Target, a DUF3240 domain-containing protein from Pseudomonadota (possibly a single domain of it): MSLVQLILVAPANLEETLAEYLLAHPEWGGAFTLLHVEGRGSREHALTPQEQVRGRVARTQFQVVLEADAASHLLAELKLAFPKRDVAWWLTPVLDFGRLA

Starting design, a 68-residue minibinder: GPLTRAERAAYRALGRRIFRAIKAVLQKEFPNARFTGAAQPDDDDESGYVLRIIMFDGDEVYIADFKI

Backbone model:
């Protein structure tokens, strides 16, 4: 079966909810890493007044390595659970994955 | 104003308790159903949370939202 990396970029205020959701569904790996990042772009109305002044948007990026079929199931459930949230996602192929220890 | 980390954690804990209670009742009526529950910030009220419960029963999907 093929491995993919699922990337989710979410508003900072959704971080805790998404983290708990991913941890509660260990059938898809149950583990992830995250990065606190800044987004830039032309979506002016998704910003707070402070973000509009700075031109930067605080986001949290989640990174999950899992089987491609599991990623499809996870995405379908996320779309049901969080249908109106401004969460971008994409998949990248993973050639191999493991731990050194 | 904006919710504190402690207040957000309290909302998520409240959501988990409500979800478990509702699931326990519905599981008796729908023994083969699978459930998810997630409390999330309310888009329309920065001081509140909404709990979304989803029941999957065969090919049927049932969704309920609760302001908490």
């Amino acid at each position: 079966m093929s491995l993919v990396q699922l990337i989710l970029v979410a508003p900072a205020n959704l971080e805790e909810t998404l983290a708990e959701y991913l941890l509660a569904h260990p059938e898809w790996g149950g583990a992830f890493t995250l990065l606190h990042v800044e987004g830039r772009g032309s979506r002016e109305h998704a910003l707070t007044p402070q973000e509009q002044v700075r031109g930067r948007v605080a986001r949290t990026q989640f990174q999950v390595v899992l089987e491609a079929d599991a990623a499809s199931h996870l995405l379908a459930e996320l779309k049901l659970a969080f249908p109106k949230r401004d969460v971008a996602w994409w998949l990248t192929p993973v050639l191999d994955f493991g731990r050194l220890a | 104003g904006p919710l504190t980390r402690a207040e957000r954690a309290a909302y998520r804990a409240l959501g988990r308790r409500i979800f478990r209670a509702i699931k326990a009742v519905l599981q008796k009526e729908f023994p083969n159903a699978r459930f998810t529950g997630a409390a999330q910030p309310d888009d329309d009220d920065e001081s509140g949370y909404v709990l979304r419960i989803i029941m999957f029963d065969g090919d049927e999907v049932y969704i309920a939202d609760f302001k908490i």

The site is largely helical. One stretch of the target carries the acidic Glu15, Glu16 and Glu20 alongside Thr17 and Tyr21. Another carries Glu77, Leu80 and Ala81 and leads into a loop with Phe82, Pro83 and Arg85. The binder's first helix meets the target's Glu16 and Glu20 with arginines, while its first two strands lie against Thr17 and the second stretch. All structures and binding changes here are computed from modelled interfaces, not measured. Each mutant is compared with the reference, the best design up to that point.

The P41I/V61Y mutant is a far poorer predicted binder than the starting design. The binder's Pro41, in the first strand, makes a backbone hydrogen bond to the target's Arg85, and its Val61, in the third, grazes the target's Leu80. The mutant cannot be placed reliably. Losing proline's backbone restraint or adding tyrosine's bulk could each be responsible.

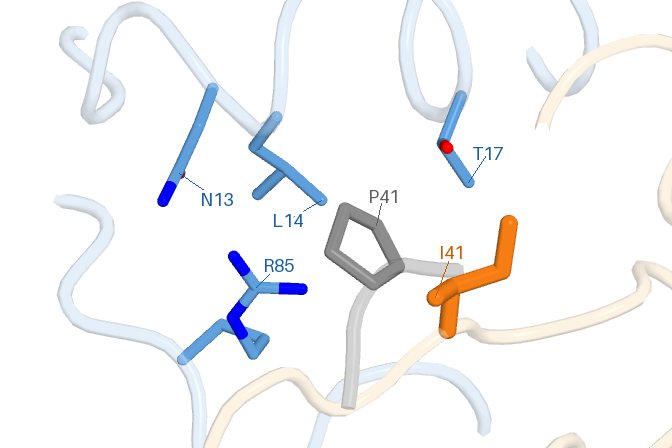
P41I near the target's Leu14, Thr17 and Arg85, with the old side chain in gray, the new one in orange and target residues in blue. In every panel, a dashed line is a polar contact in that particular model; the description keeps to bonds found in a majority of the models.

T36M is predicted to diminish binding. The binder's Thr36, in the first strand, only brushes the target's Tyr21, His25 and Glu77. With methionine the binding mode becomes uncertain, and the loss of such light contacts does little to explain why.

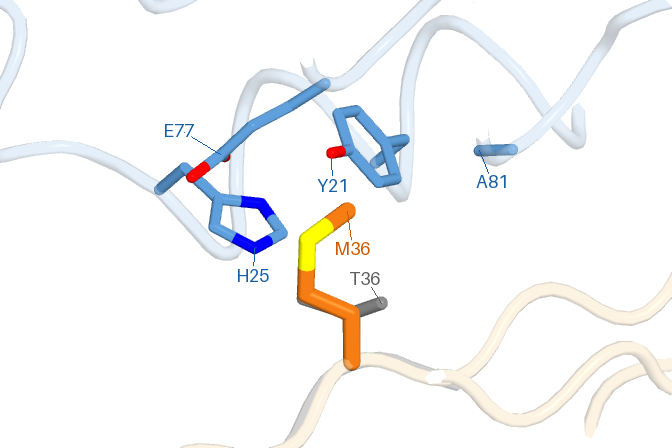
T36M beside the target's Tyr21, His25 and Glu77.

R5N/R16E/R52L/I63V sharply diminishes predicted binding and leaves no dependable model of the complex. The binder's Arg16 forms a salt bridge with the target's Glu20, which a glutamate would be expected to repel. Its Arg52, in the second strand, hydrogen-bonds to the target's Leu80 backbone and rests on Ala81 and Pro83; leucine has no polar tip for that bond. The binder's Arg5 and Ile63 make only glancing contacts. The individual effects cannot be separated.

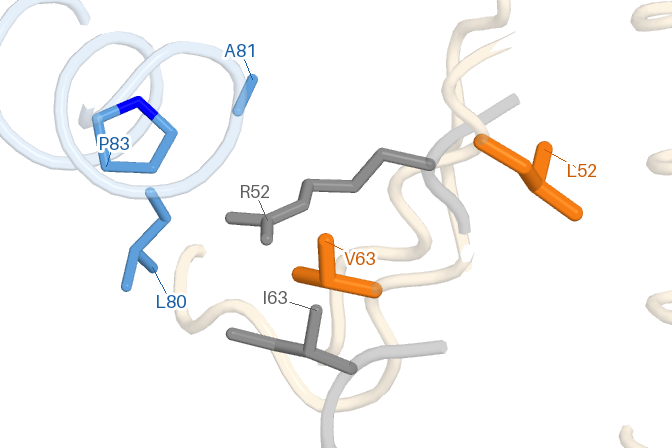
R52L and I63V near the target's Leu80, Ala81 and Pro83, with the mutant laid onto the earlier design's pose.

R52V alone gives a much poorer predicted binder, again without a clear binding mode. Arginine can lay its long side chain across the target's Ala81 and Pro83 while donating a hydrogen bond to the backbone of Leu80. Valine is short and nonpolar, so the result suggests that this position needs reach and a hydrogen-bond donor.

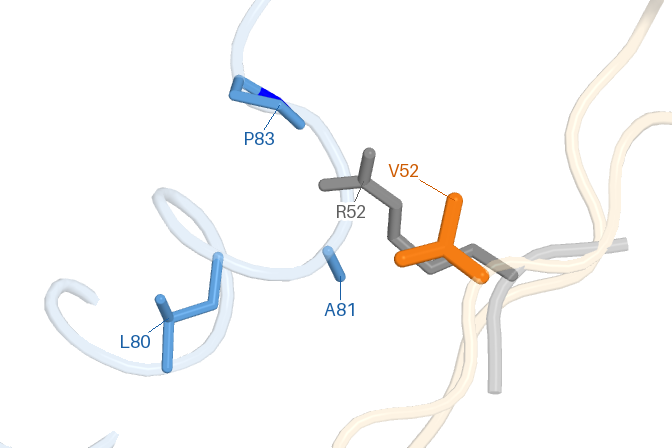
R52V near the target's Leu80, Ala81 and Pro83, with the mutant laid onto the earlier design's pose.

G37M/I54M is predicted to boost binding greatly and becomes the reference. The binder's Gly37 has no stable contact, whereas Met37 just reaches the target's Tyr21, against which the neighbouring Thr36 now packs. In the second strand, Met54 keeps the contacts of Ile54 with the target's Leu80 and Ala81. Flexible methionines may fit this nonpolar surface more closely, and replacing glycine may steady the strand, but neither mutation can take sole credit.

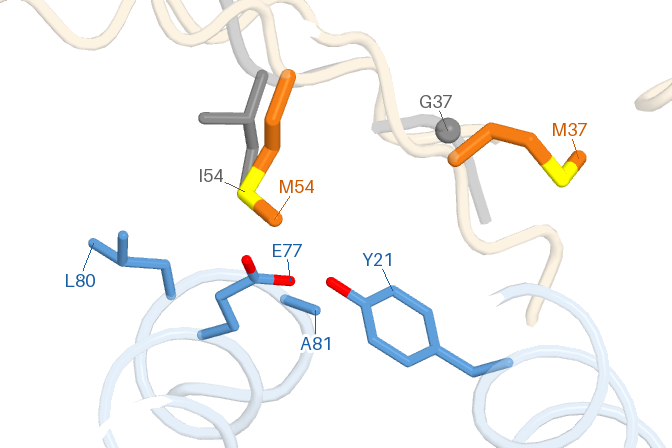
G37M and I54M facing the target's Tyr21, Glu77, Leu80 and Ala81.

With Q40W, the design is a far poorer predicted binder. The binder's Gln40 sits against the target's Thr17, Phe82 and Arg85 and hydrogen-bonds to both Arg85 and the backbone of Ala81. The tryptophan mutant has no trustworthy placement, probably because a bulky ring cannot reproduce the amide's bonds in this space.

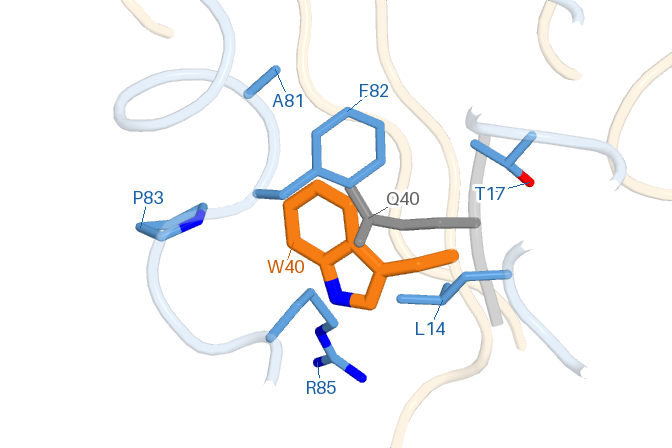
Q40W among the target's Thr17, Ala81, Phe82 and Arg85.

R8M/R12I/R34I/R52W is predicted to diminish binding severely, and the position of the binder becomes unclear. Hydrophobic residues replace the arginines that pair with the target's Glu16 (Arg8 and Arg12), Glu20 (Arg12) and Glu77 (Arg34), as well as Arg52. Given R52V, the last change may suffice, so the result says little about the others individually.

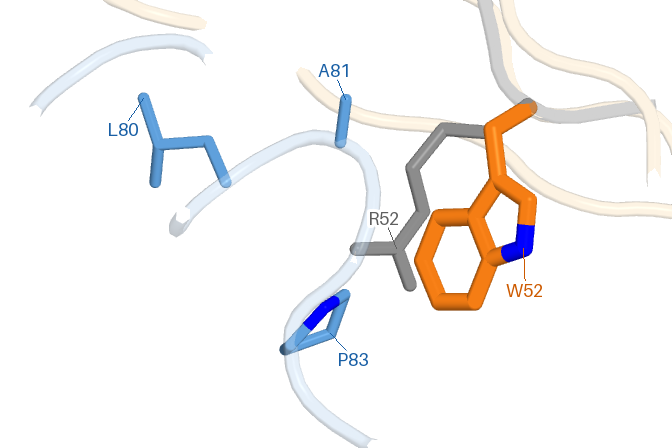
R52W near the target's Leu80, Ala81 and Pro83, with the mutant laid onto the earlier design's pose.

P41L/D42M also yields a much poorer predicted binder. The binder's Leu41 merely grazes the target's Arg85, without the backbone hydrogen bond seen with proline, and Met42 loses the light touch that the loop residue Asp42 has with the same arginine. Farther away, the binder's Arg12 loses its salt bridge to Glu16. Both mutants lacking Pro41 fare badly, hinting that proline positions the backbone, although each carries a second mutation.

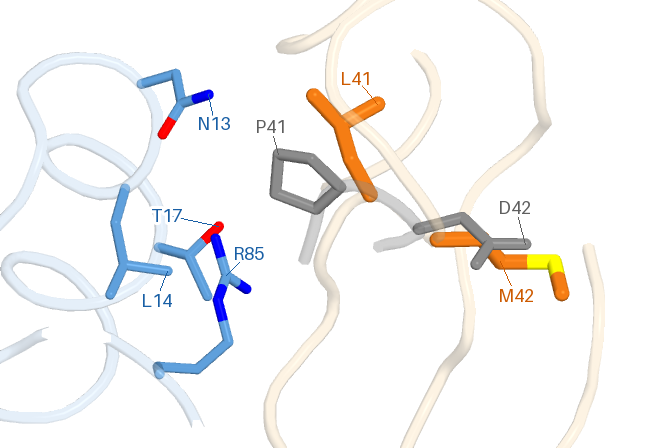
P41L and D42M near the target's Leu14, Thr17 and Arg85.

R12V gives a better predicted binder and is carried forward as the reference. In the binder's helix, Arg12 forms salt bridges with the target's Glu16 and Glu20; valine simply packs against both. The binder's Arg5 now pairs with Glu15 and Glu16, and its Arg8 packs on Asn13, while its Arg52 loses touch with Pro83. A smaller residue may let the helix settle so that neighbouring arginines take over the charge pairing.

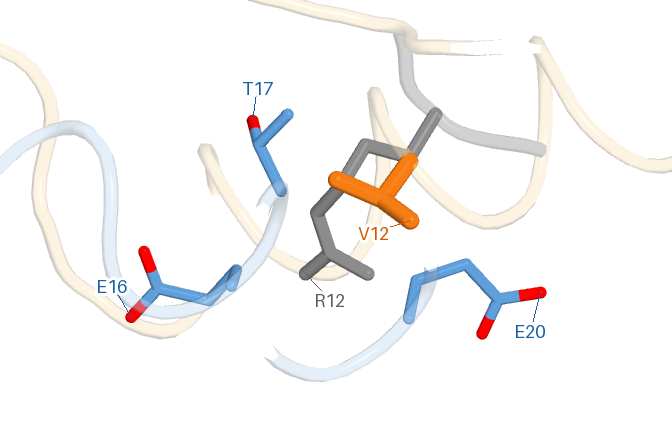
R12V facing the target's Glu16, Thr17 and Glu20.

Predicted binding is diminished by R34A. The binder's Arg34, in the first strand, forms a salt bridge with the target's Glu77 and lies against Trp28, whereas alanine reaches neither. The binder's Thr36 also slips off Tyr21. Here the arginine's length and charge appear to be useful.

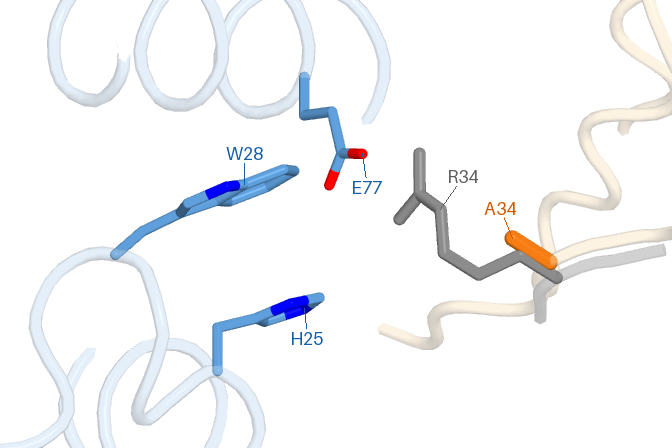
R34A near the target's His25, Trp28 and Glu77.

T36M, made on the current reference, leaves predicted binding essentially unchanged. Like threonine, Met36 packs on the target's Tyr21 and His25. It also reaches Ala24, and the binder's Met54 gains contact with Tyr21. The added contacts bring no clear benefit, but the earlier penalty is absent, suggesting that the effect depends on the surrounding sequence. The reference keeps Thr36.

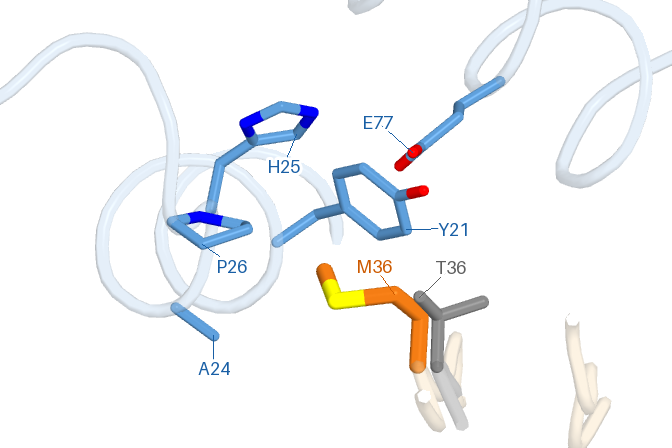
T36M against the target's Tyr21, Ala24 and His25.

D57H is about as good a predicted binder as the reference and is not retained. Neither aspartate nor histidine at this second-strand position keeps contact with the target. The binder's Thr36 loses its packing on Tyr21, evidently at little cost.

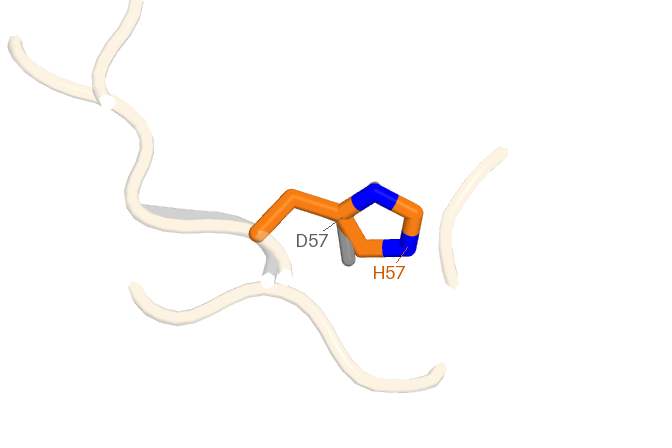
D57H, with no target residue close enough to be drawn.

Combining the two as T36M/D57H makes no appreciable difference to predicted binding, and the reference stands. Met36 again covers the target's Tyr21, Ala24 and His25, and His57 stays clear of the interface. The binder's Val12 and Met54 gain contacts with Thr17 and Tyr21, respectively, while its Met37 and Phe56 lose theirs with Glu20 and Leu80. These shifts may offset each other.

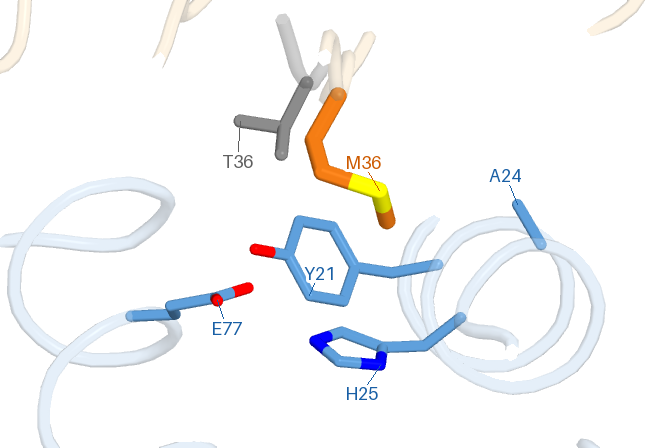
T36M in the T36M/D57H mutant, near the target's Tyr21, Ala24 and His25.

R8K/T36M is a far poorer predicted binder, with no reliable docking arrangement. The binder's Arg8 packs on the target's Asn13 and Glu16 and forms a salt bridge with the latter. Because T36M alone is neutral on this reference, the lysine is the likely cause. It keeps the charge but lacks arginine's flat guanidinium group, which may be needed for this fit.

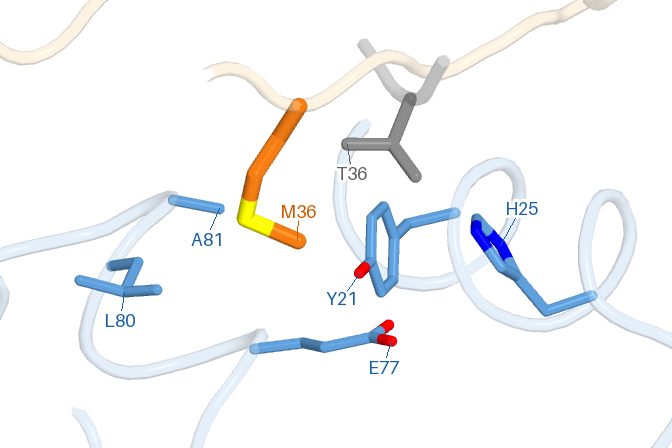
T36M in the R8K/T36M mutant, near the target's Tyr21, His25 and Glu77.

A9R/M54I is predicted to diminish binding. Arg9, like alanine, only skims the target's Glu16, and the restored Ile54 still packs on Leu80 and Ala81. The binder's Thr36 and Met37 lose contact with Tyr21 and Glu20, but similar losses occur in neutral mutants. The result is consistent with a preference for methionine at position 54, although A9R could also account for it.

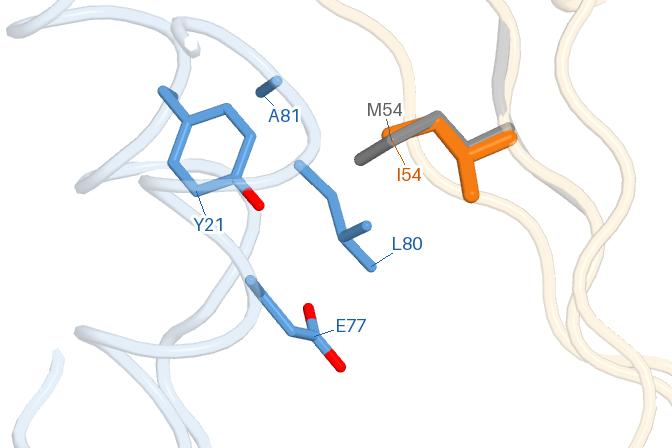
M54I facing the target's Tyr21, Leu80 and Ala81.

T36F strongly diminishes predicted binding. Phenylalanine keeps the contacts with the target's Tyr21 and His25 and adds Glu77, while the binder's Met37 comes away from Glu20. These contacts do not explain so large a drop. Possibly a rigid ring beside the charged Glu77 is harder to accommodate than threonine or flexible methionine.

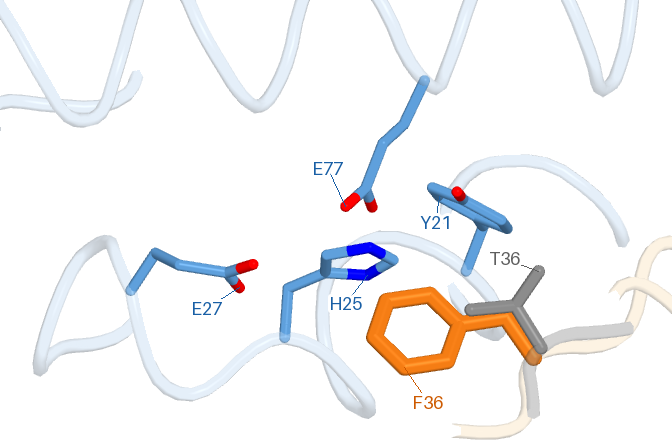
T36F among the target's Tyr21, His25 and Glu77.

A9S/A21E/T36M/E60K is predicted to boost binding and becomes the reference. Met36 again packs on the target's Tyr21, Ala24 and His25, and the binder's Met54 reaches Tyr21, while its Gln40 stops packing on Arg85 but keeps the hydrogen bond. Ser9, like alanine, only grazes Glu16, and the binder's positions 21 and 60 make no lasting target contact before or after. Since T36M alone is neutral, the gain seems to require something from the other mutations, which the contacts do not reveal.

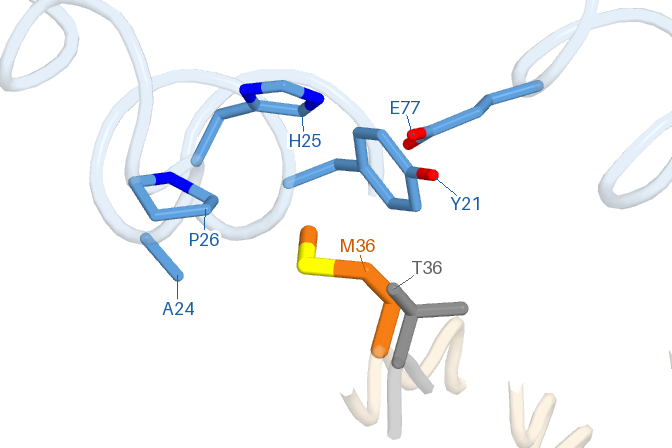
T36M in the A9S/A21E/T36M/E60K mutant, against the target's Tyr21, Ala24 and His25.

This last mutant is the best design overall. It carries A9S/R12V/A21E/T36M/G37M/I54M/E60K and is a far better predicted binder than the starting design, with a confidently modelled interface.

Final design: GPLTRAERSAYVALGRRIFREIKAVLQKEFPNARFMMAAQPDDDDESGYVLRIMMFDGDKVYIADFKI

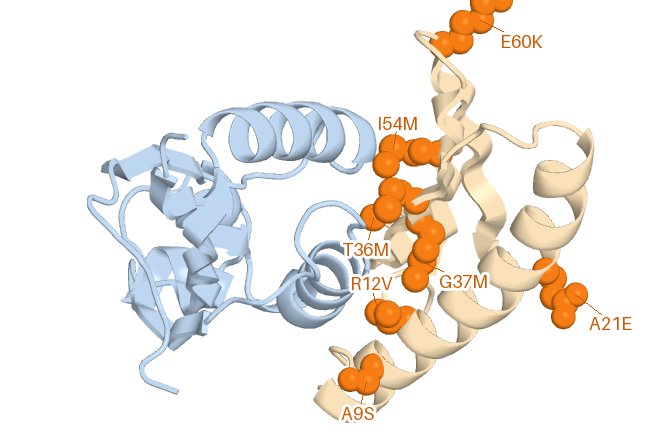
The whole final complex, with the target in pale blue, the binder in pale orange and the side chains that differ from the start as orange spheres.

For this target, the predictions favor a flexible nonpolar centre flanked by well-placed polar groups. In the centre, the binder's Met54 and Phe56 cover the target's Leu80, with Met54 also reaching Tyr21 and Ala81, and Met37 rests on Glu20; the two methionines are supported as a pair. Position 36, facing Tyr21 and His25, accepts threonine or, once the surroundings have changed, methionine.

Along the acidic helix, the predictions favor arginine at the binder's position 8 and compact valine over arginine at 12, with Arg5 and Arg16 supplying further salt bridges. On the other side they favor Arg34 for the target's Glu77, Arg52 for the Leu80 backbone, and Gln40 for the Ala81 backbone and Arg85, which the binder's Pro41 and Asp43 also engage. They argue against large rings at positions 36 and 40, short nonpolar residues at 34 and 52, and, less directly, lysine at 8 or the replacement of Pro41.